The surface this binder covers is mostly helical, a patch of the target, the 4-vinyl reductase 4VR domain-containing protein from Aquisalimonas, where small alanines lie among aromatic rings and arginines. The binder is a 64-residue minibinder that meets it with two helices and their adjoining loops. Nothing here was measured in the laboratory: all structures and all effects on binding are a model's predictions.

Target sequence: MAMVNSESVQRDPGTGECMLDGMAVLMLPREEMARLQGAATGGVAEAAWQSAARRSAAEWCRQEASRSPAEPATIVARYLDSLSRRGWGRFEVIYCRPSDCGAAVRVYNSPFAAAATRPEHSCRTFVAWLEGAMNWACDDPDLAAIAEERQCAAAGAEACEFVVRPSVICDDD

Starting binder: RSWAEEVVEEVVEEVKEARKENGGDEKISKEQIIAILKMQLIDDNQNFPIDEKLVEKALKLLKK

The predicted pose of the binder on its target:
């Protein structure tokens, strides 16, 4: 497991990039992202945050698949490993089955759970990231990936656990 | 149109779609716009500071 240390982050003066284990990254404090999630709570702001999160995860997977093609489940595993390497917690894939938009993931040391002030499920950014990655991997216009945090460290569990399931898209606006 | 303006327009569209789904023109604060923009950019390889001008542009577009 690679551990991020601000003193060990590599800077490339020629490109202006910050590199961690060969990946170009933006450095943000983990606590800031929990604060931003909290600011985008409720109503339209929450929906837009969840949508932005889904889009960012799907785009990461699309770009990774273009750069280094692999089976969809492998691309999703790379995404979750990237999140782990960047300090979002330790992501463990229990299963990932793109054929029916199914997945289960366990996360240790979630910054969202660590920042929670109430004993409730606190990691909706991870929910949205998993939905986005699995929407990309499933690649079925009739299905949407719907994720749920089944247990959360903020509520007393040892780790956060997420399940992703298919939902049939109903085109009845 | 610059890359920064494209990101702002994407976030504006996401908010508009969320308003349609929630059945209203709920207000969205400057702080909430900043949060959503940072989430959209979370995996971007470019070092892209969000400044007040971009936030004000997003708010202006959402009033139309």
């Amino acid at each position: 497991m690679a551990m991020v240390n601000s003193e060990s982050v590599q800077r490339d003066p020629g490109t202006g990039e910050c590199m961690l284990d060969g990946m170009a990254v933006l450095m943000l404090p983990r606590e800031e992202m929990a604060r931003l999630q909290g600011a985008a709570t409720g109503g339209v702001a929450e929906a837009a945050w969840q949508s932005a999160a889904r889009r960012s995860a799907a785009e990461w997977c699309r770009q990774e698949a273009s750069r280094s093609p692999a089976e969809p489940a492998t691309i999703v595993a790379r995404y979750l490993d990237s999140l782990s390497r960047r300090g979002w917690g330790r992501f463990e894939v229990i299963y990932c089955r793109p054929s029916d938009c199914g997945a289960a993931v366990r996360v240790y040391n979630s910054p969202f759970a660590a920042a929670a002030t109430r004993p409730e499920h606190s990691c909706r950014t991870f929910v949205a990231w998993l939905e986005g990655a699995m929407n990309w991997a499933c690649d079925d216009p009739d299905l949407a990936a719907i994720a749920e945090e089944r247990q959360c460290a903020a509520a007393g569990a040892e780790a956060c656990e997420f399940v992703v399931r298919p939902s049939v898209i109903c085109d009845d606006d | 149109r610059s890359w920064a303006e494209e990101v702002v327009e994407e976030v504006v569209e996401e908010v508009k779609e969320a308003r349609k789904e929630n059945g209203g023109d709920e207000k969205i604060s400057k702080e909430q716009i900043i949060a959503i923009l940072k989430m959209q950019l979370i995996d971007d390889n470019q070092n892209f500071p969000i400044d007040e001008k971009l936030v004000e542009k997003a708010l202006k577009l959402l009033k139309k």

Each trial makes its substitutions in the running best, which at first is the starting binder.

What follows from Glu26Val + Gln32Lys? The binder's loop residue Glu26 and its second-helix Gln32 hydrogen-bond to the target's backbone at Val44 and Ala39, respectively. The result is a large predicted loss, and the variant cannot be placed reliably on the target. Valine's side chain cannot hydrogen-bond and lysine adds charge, so either could be responsible.

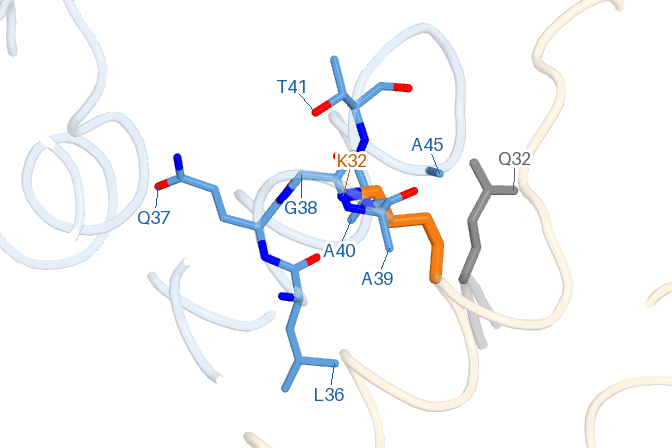
Gln32Lys, laid onto the earlier pose near target Ala39 and Ala45, with the old side chain gray, the new one orange and target residues blue. Here and below, any dashes link polar atoms that lie close in one sampled model; only those that persist from model to model count as bonds in the text.

How does Leu41Trp + Gln46Phe fare? Neither Leu41, in the second helix, nor Gln46, in the loop after it, keeps in contact with the target. The predicted effect is negative. Trp41 remains out of contact and Phe46 only grazes the target's Leu26, so the contacts offer little explanation.

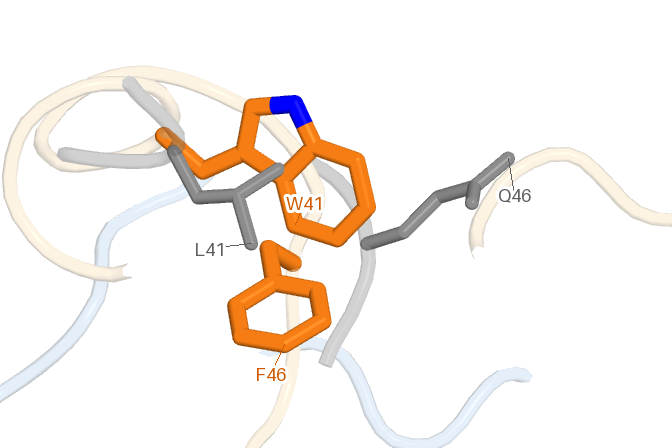
Leu41Trp + Gln46Phe, with no target residue close enough to draw.

What about Asn22Ala + Glu26Pro + Met39Tyr? Asn22 and Glu26 lie against the target's Val44, while Met39 sits among its Trp49, Ala52, Ala53, Thr125 and Trp129. The variant is expected to be a much weaker binder and has no dependable pose. A rigid tyrosine may not fit where flexible methionine does, but proline also removes Glu26's hydrogen bond, and the causes cannot be separated.

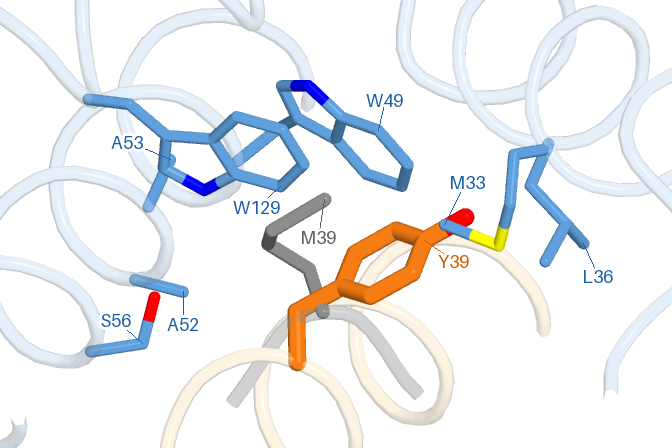
Met39Tyr, laid onto the earlier pose near target Trp49, Ala52 and Trp129.

What does Asp43His + Asn45Pro do in the loop after the second helix? Asp43 touches the target's Trp60 and forms a salt bridge with its Arg86; Asn45 rests on its Ala24. This pair comes out ahead in the prediction and becomes the running best. His43 nestles against the target's Ser56, Trp60, Tyr79 and Trp129 and hydrogen-bonds to its Tyr79 and Arg86, while Pro45 just brushes Ala24. Histidine's polar ring plausibly suits a site that is both aromatic and polar, though proline may help by stiffening the loop.

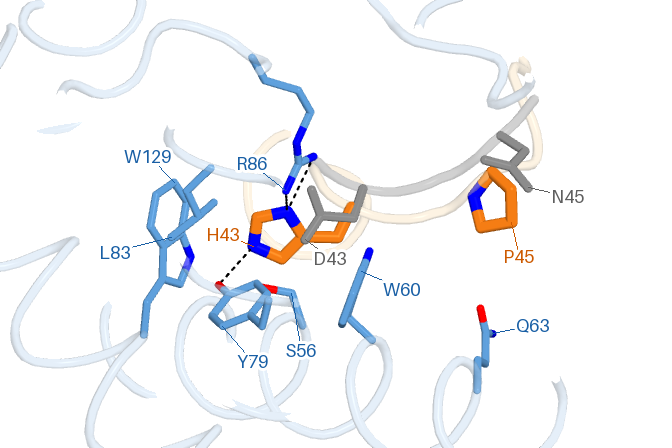
Asp43His + Asn45Pro with target Ser56, Trp60, Tyr79, Arg86 and Trp129.

Where does Glu10Ile + Ile36Phe lead? Glu10, in the first helix, pairs with the target's Arg55, and Ile36 touches its Ala48. It leads to a large predicted loss. Ile10 keeps contact but loses the salt bridge. Phe36 reaches the target's Ala45, Ala48 and Trp49, yet the binder's Asn22 and Ile28 let go of target Val44. The bulky ring may wedge the neighboring region away.

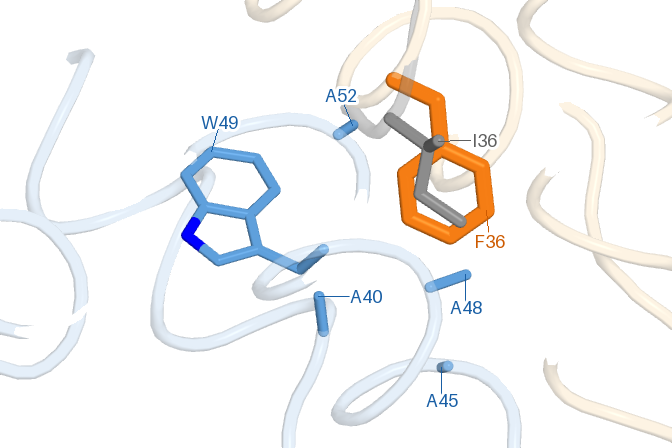
Ile36Phe with target Ala45, Ala48 and Trp49.

How does the design respond to Glu14Trp + Val15Leu + Ile42Leu? Glu14 lies over the target's Ser51 and Ala52 and pairs with its Arg55, Val15 skims its Val44 and Ala48, and Ile42 meets its Met33, Trp88 and Trp129. The variant falls behind in the prediction. Trp14 covers the same residues without the salt bridge, Leu15 touches Ala48, and Leu42 loses Met33. The binder's Ala18, Asn22 and Ile28 also shed contacts, suggesting that the added bulk disturbs the first helix's fit.

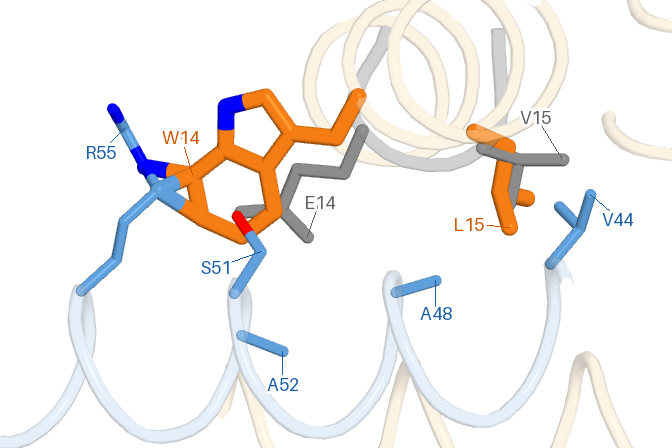
Glu14Trp + Val15Leu with target Ala48, Ser51, Ala52 and Arg55.

What happens with Arg19Gln + His43Asp + Pro45Asn? Arg19 touches the target's Val44, His43 occupies the site around its Trp60 and Tyr79, and Pro45 is at the edge of its Ala24. The predicted effect is negative. Gln19 keeps Val44, Asn45 meets the target's Met23, and Asp43 regains the salt bridge with Arg86 but gives up Tyr79 and Trp129. This largely reverses the earlier loop change, again suggesting that ring contacts are worth more here than the charge pair.

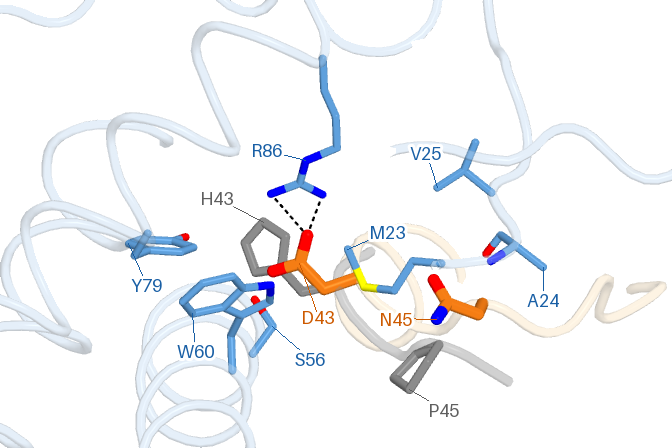
His43Asp + Pro45Asn with target Met23, Trp60, Tyr79 and Arg86.

What is the effect of Gln32Ile + Ala35Arg? Gln32 bonds to the backbone of the target's Ala39, and Ala35 sits against its Leu36 and Trp49. The prediction puts this variant far behind, with no trustworthy pose. Isoleucine cannot supply that hydrogen bond, and arginine brings length and charge to a close hydrophobic contact; either might upset the fit.

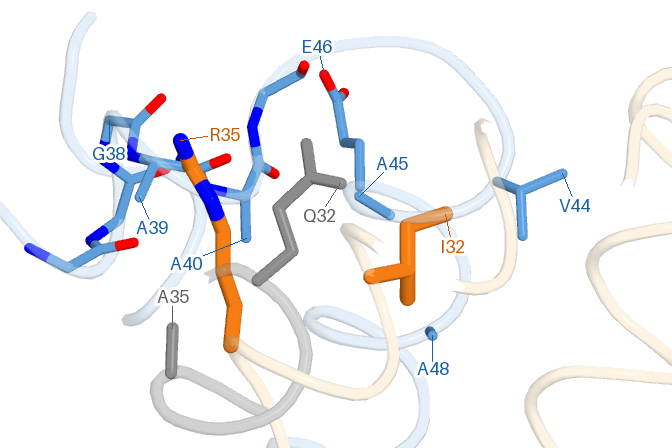
Gln32Ile + Ala35Arg, laid onto the earlier pose near target Leu36, Ala39 and Ala45.

And Arg19Gln + Ala35Arg? The binder's Arg19 lies on target Val44, and its Ala35 on target Leu36 and Trp49. The predicted loss is large, and again no reliable pose emerges. Gln19 has already appeared in a variant that held its pose, so suspicion falls on the arginine at binder position 35.

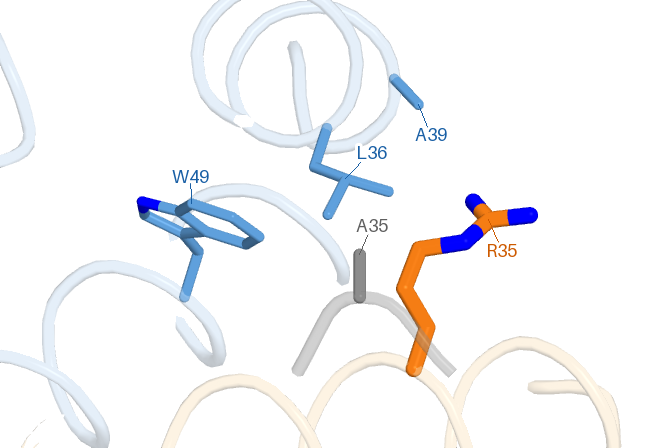
Ala35Arg with target Leu36, Ala39 and Trp49.

What comes of Gln40Ser + Asn47Val? Gln40, in the second helix, lightly touches the target's Ala52, Arg55 and Ser56, and the loop's Asn47 rests on its Leu26. The predicted effect is about neutral, and the running best stays. Ser40 grazes Ala52 and Ser56, and Val47 grazes Leu26. These marginal contacts seem to contribute little.

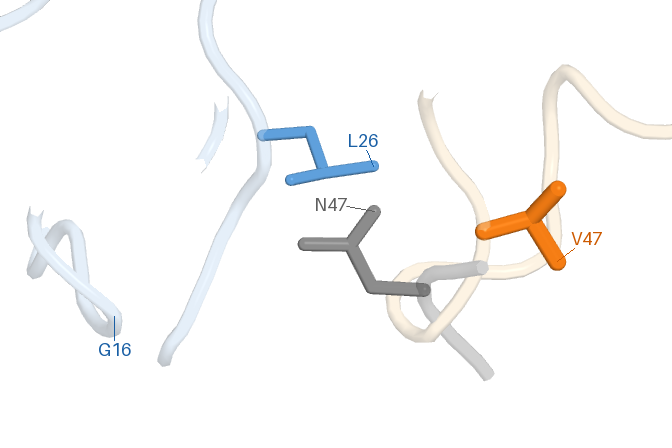
Asn47Val with target Gly16 and Leu26.

How about Asn22Ser + Ala35Met? Asn22 touches the target's Val44 and hydrogen-bonds to the backbone of its Gly43; Ala35 faces its Leu36 and Trp49. A weaker binder is expected. The shorter Ser22 loses the hydrogen bond. Met35 trades Trp49 for the target's Ala39 and Ala40, while the binder's Glu31 comes off Ala39. Both the missing bond and crowding could contribute.

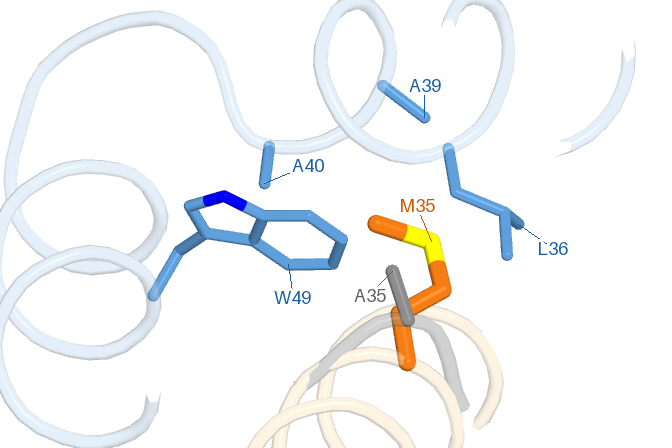
Ala35Met with target Leu36, Ala39, Ala40 and Trp49.

What does Glu14Ile + Arg19Gln + Asn47Gln bring? Glu14 touches the target's Ser51 and Ala52 and pairs with its Arg55, Arg19 touches its Val44, and Asn47 its Leu26. It brings a predicted gain, and all three substitutions are carried forward. Ile14 lies on the target's Ala48, Ala52 and Arg55, Gln19 keeps Val44, and Gln47 brushes target Val25. The binder's Glu17 takes over the salt bridge, and its Ala18 reaches Ala48. A compact hydrophobic residue probably suits this alanine-rich surface, although the trial does not isolate Ile14.

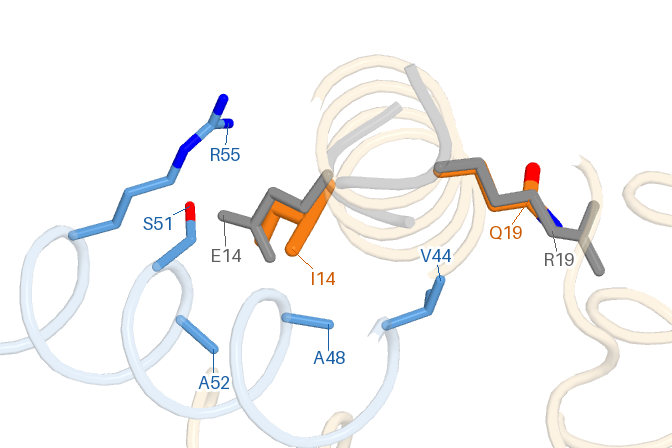
Glu14Ile + Arg19Gln with target Val44, Ala48, Ala52 and Arg55.

How does Ile28Leu + Leu41Gln compare? Ile28, in the loop between the helices, rests on the target's Val44 and Ala45, and Leu41 has no lasting contact. The variant is expected to be a stronger binder and becomes the running best. Leu28 touches the same residues and Gln41 none, so the contacts do not explain the gain. A subtly different fit or a more polar outer face might.

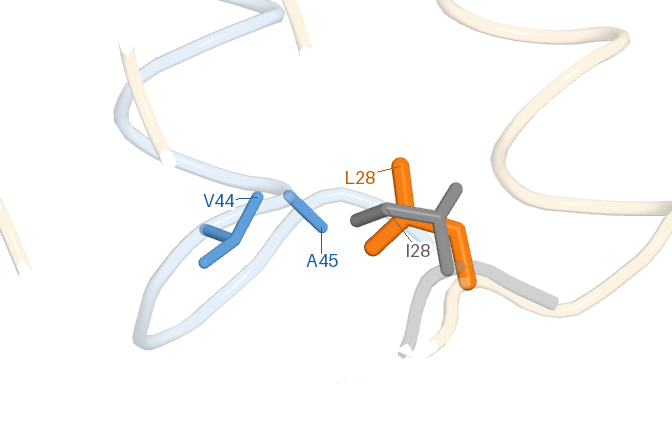
Ile28Leu with target Val44 and Ala45.

What follows from Gln40Ala + Asp44Lys? Gln40 skims the target's Ala52, Arg55 and Ser56, and the loop's Asp44 skims its Met23. The variant comes out roughly level in the prediction and is not kept. The backbones of binder Ala40 and Met39 now hydrogen-bond to target Ser56, but Met39 loses target Thr125, perhaps an even exchange. Lys44 stays peripheral despite the reversed charge.

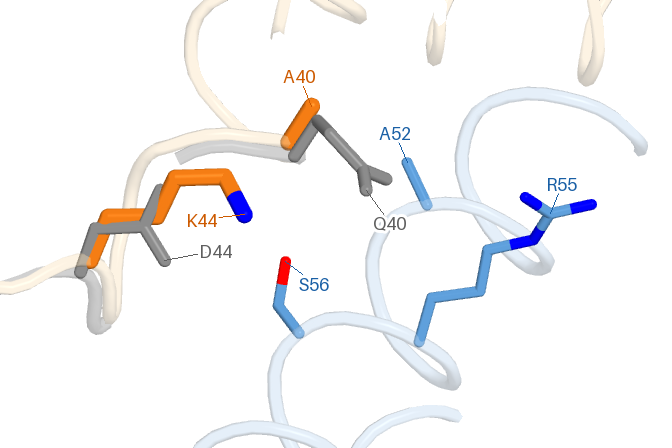
Gln40Ala + Asp44Lys with target Ala52, Arg55 and Ser56.

What about Ile14Tyr + Ile28Leu's successor, Leu28Phe, together with Gln46Leu? Ile14 covers the target's Ala48, Ala52 and Arg55, Leu28 covers its Val44 and Ala45, and Gln46 is out of contact. The predicted effect is strongly negative. Tyr14 touches target Ser51 and Arg55 but neither alanine, and the binder's Ala18 leaves target Ala47 and Ala48. Phe28 keeps the old partners and Leu46 finds none. As with tryptophan, a large ring at position 14 may prop the helix away.

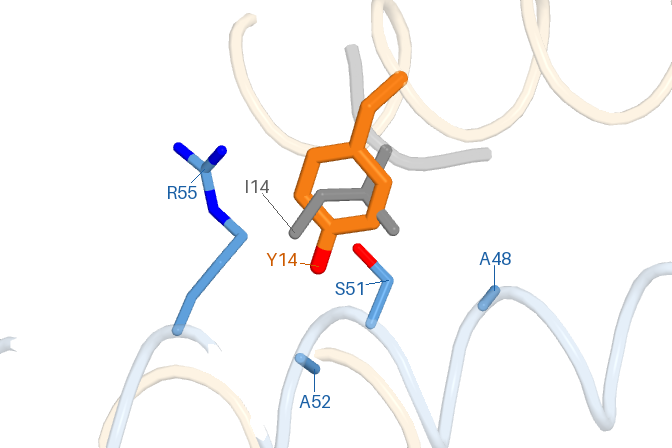
Ile14Tyr with target Ala48, Ser51, Ala52 and Arg55.

How does Glu26Val + His43Ser fare? Glu26 bonds to the backbone of the target's Val44, and His43 sits among its aromatic rings, bonding to its Tyr79 and Arg86. This is a predicted loss. Val26 touches Val44 without the hydrogen bond. Ser43 bonds to the backbone of target Ser56 and touches Trp60, but appears too short to reach Tyr79, Arg86 or Trp129. Since Val26 permits a pose here, Lys32 looks the likelier reason the first trial lacked one.

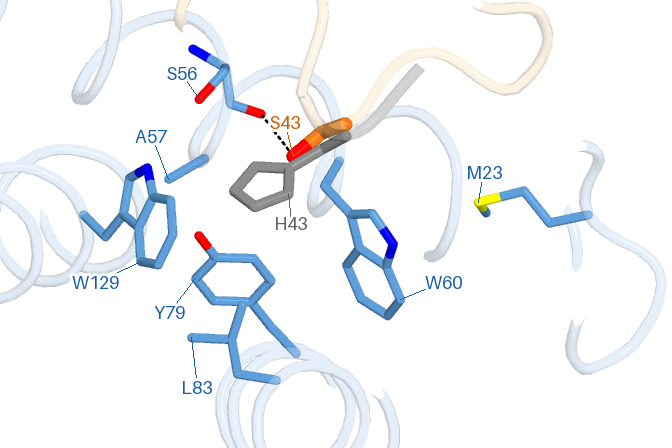
His43Ser with target Ser56, Trp60, Tyr79 and Trp129.

What happens with His43Arg + Gln47Lys? His43 fills the site beside the target's Trp60 and Arg86, and Gln47 grazes its Ala24 and Leu26. A much weaker binder is expected. The pose shifts, neither new residue holds on to the target, and the binder's Glu31 loses its salt bridge with target Arg35. Arginine may be too long for the site, and may be repelled by Arg86.

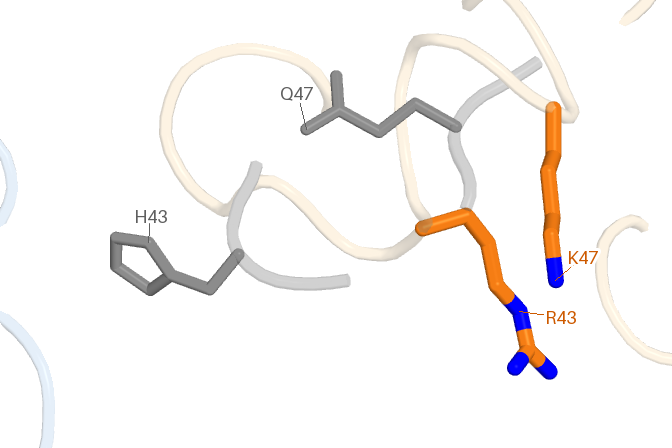
His43Arg + Gln47Lys, with the old binder laid onto the new pose and no target residue close enough to draw.

What is the effect of Glu31Asp + Ala35Leu + Asp44Asn? Glu31 pairs with the target's Arg35 and touches its Ala39, Ala35 meets its Leu36 and Trp49, and Asp44 brushes its Met23. The variant comes out behind in the prediction. Asp31 and Asn44 have no lasting contacts. Leu35 adds the target's Ala39 and Ala40, but the binder's Gln32 loses its backbone hydrogen bond and Lys38 leaves target Leu36. Aspartate is probably too short, and leucine may push its neighbors off the surface.

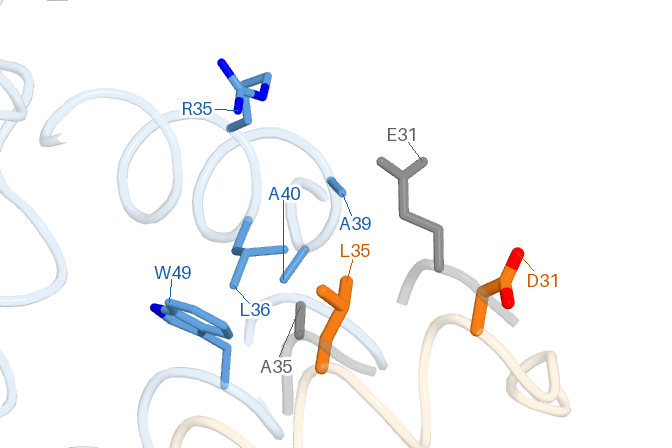
Glu31Asp + Ala35Leu with target Arg35, Leu36, Ala39 and Trp49.

Where does Lys38Arg + Pro45Met lead? Lys38 lies on the target's Leu36, and Pro45 lightly touches its Met23, Ala24 and Gln63. The predicted effect is essentially nil, and the running best stands. Arg38 adds target Met33, while Met45 meets target Gly22 and Met23 and makes a backbone hydrogen bond with Ala24. These extra contacts at the rim may only offset the cost of ordering flexible residues.

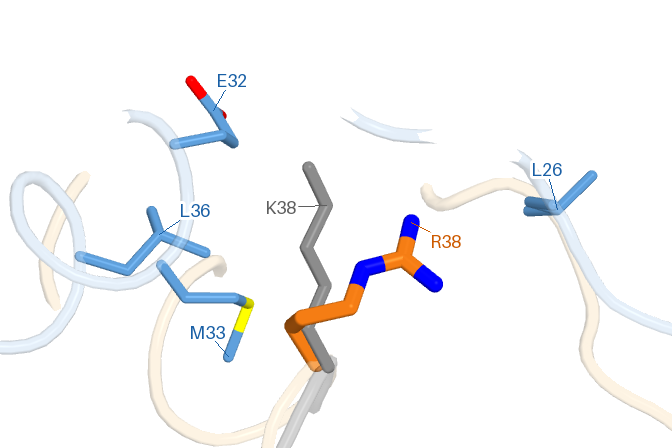
Lys38Arg with target Glu32, Met33 and Leu36.

The overall best design carries Glu14Ile + Arg19Gln + Ile28Leu + Leu41Gln + Asp43His + Asn45Pro + Asn47Gln. It comes out far ahead of the start in the prediction, with a confidently modelled interface.

Final binder: RSWAEEVVEEVVEIVKEAQKENGGDEKLSKEQIIAILKMQQIHDPQQFPIDEKLVEKALKLLKK

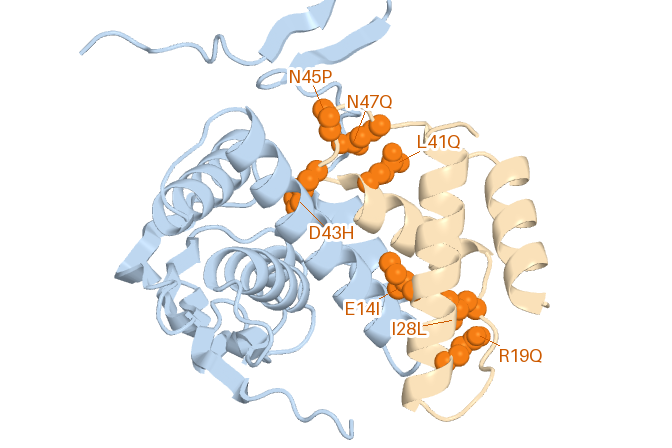
The whole final complex, with the target pale blue, the binder pale orange and side chains that differ from the start as orange spheres.

Because the substitutions came in groups, advice on single positions is inference. The predictions favor histidine at binder position 43, where a polar ring can meet the target's Trp60, Tyr79, Arg86 and Trp129; variants with aspartate, serine or arginine there fall behind. Beside it, the binder's Met39 and Ile42 supply hydrophobic contact with the target's tryptophans. Along the target's alanine-rich helix, the predictions favor modest side chains: isoleucine at binder position 14, alanine at 18, leucine at 28 and isoleucine at 36, with alanine at 35 facing target Leu36 and Trp49.

They also favor keeping the binder's Asn22 against target Val44, its Glu26 and Gln32 for hydrogen bonds to the target's backbone, and glutamates at 17 and 31 to pair with target Arg55 and Arg35. Binder positions 38, 40, 44, 45 and 47 appear more tolerant. The changes to avoid are aromatic rings at 14, 28, 36 or 39, larger side chains at 35, and replacements that remove the hydrogen bonds to the target's backbone, since all appear only in variants predicted to bind more weakly.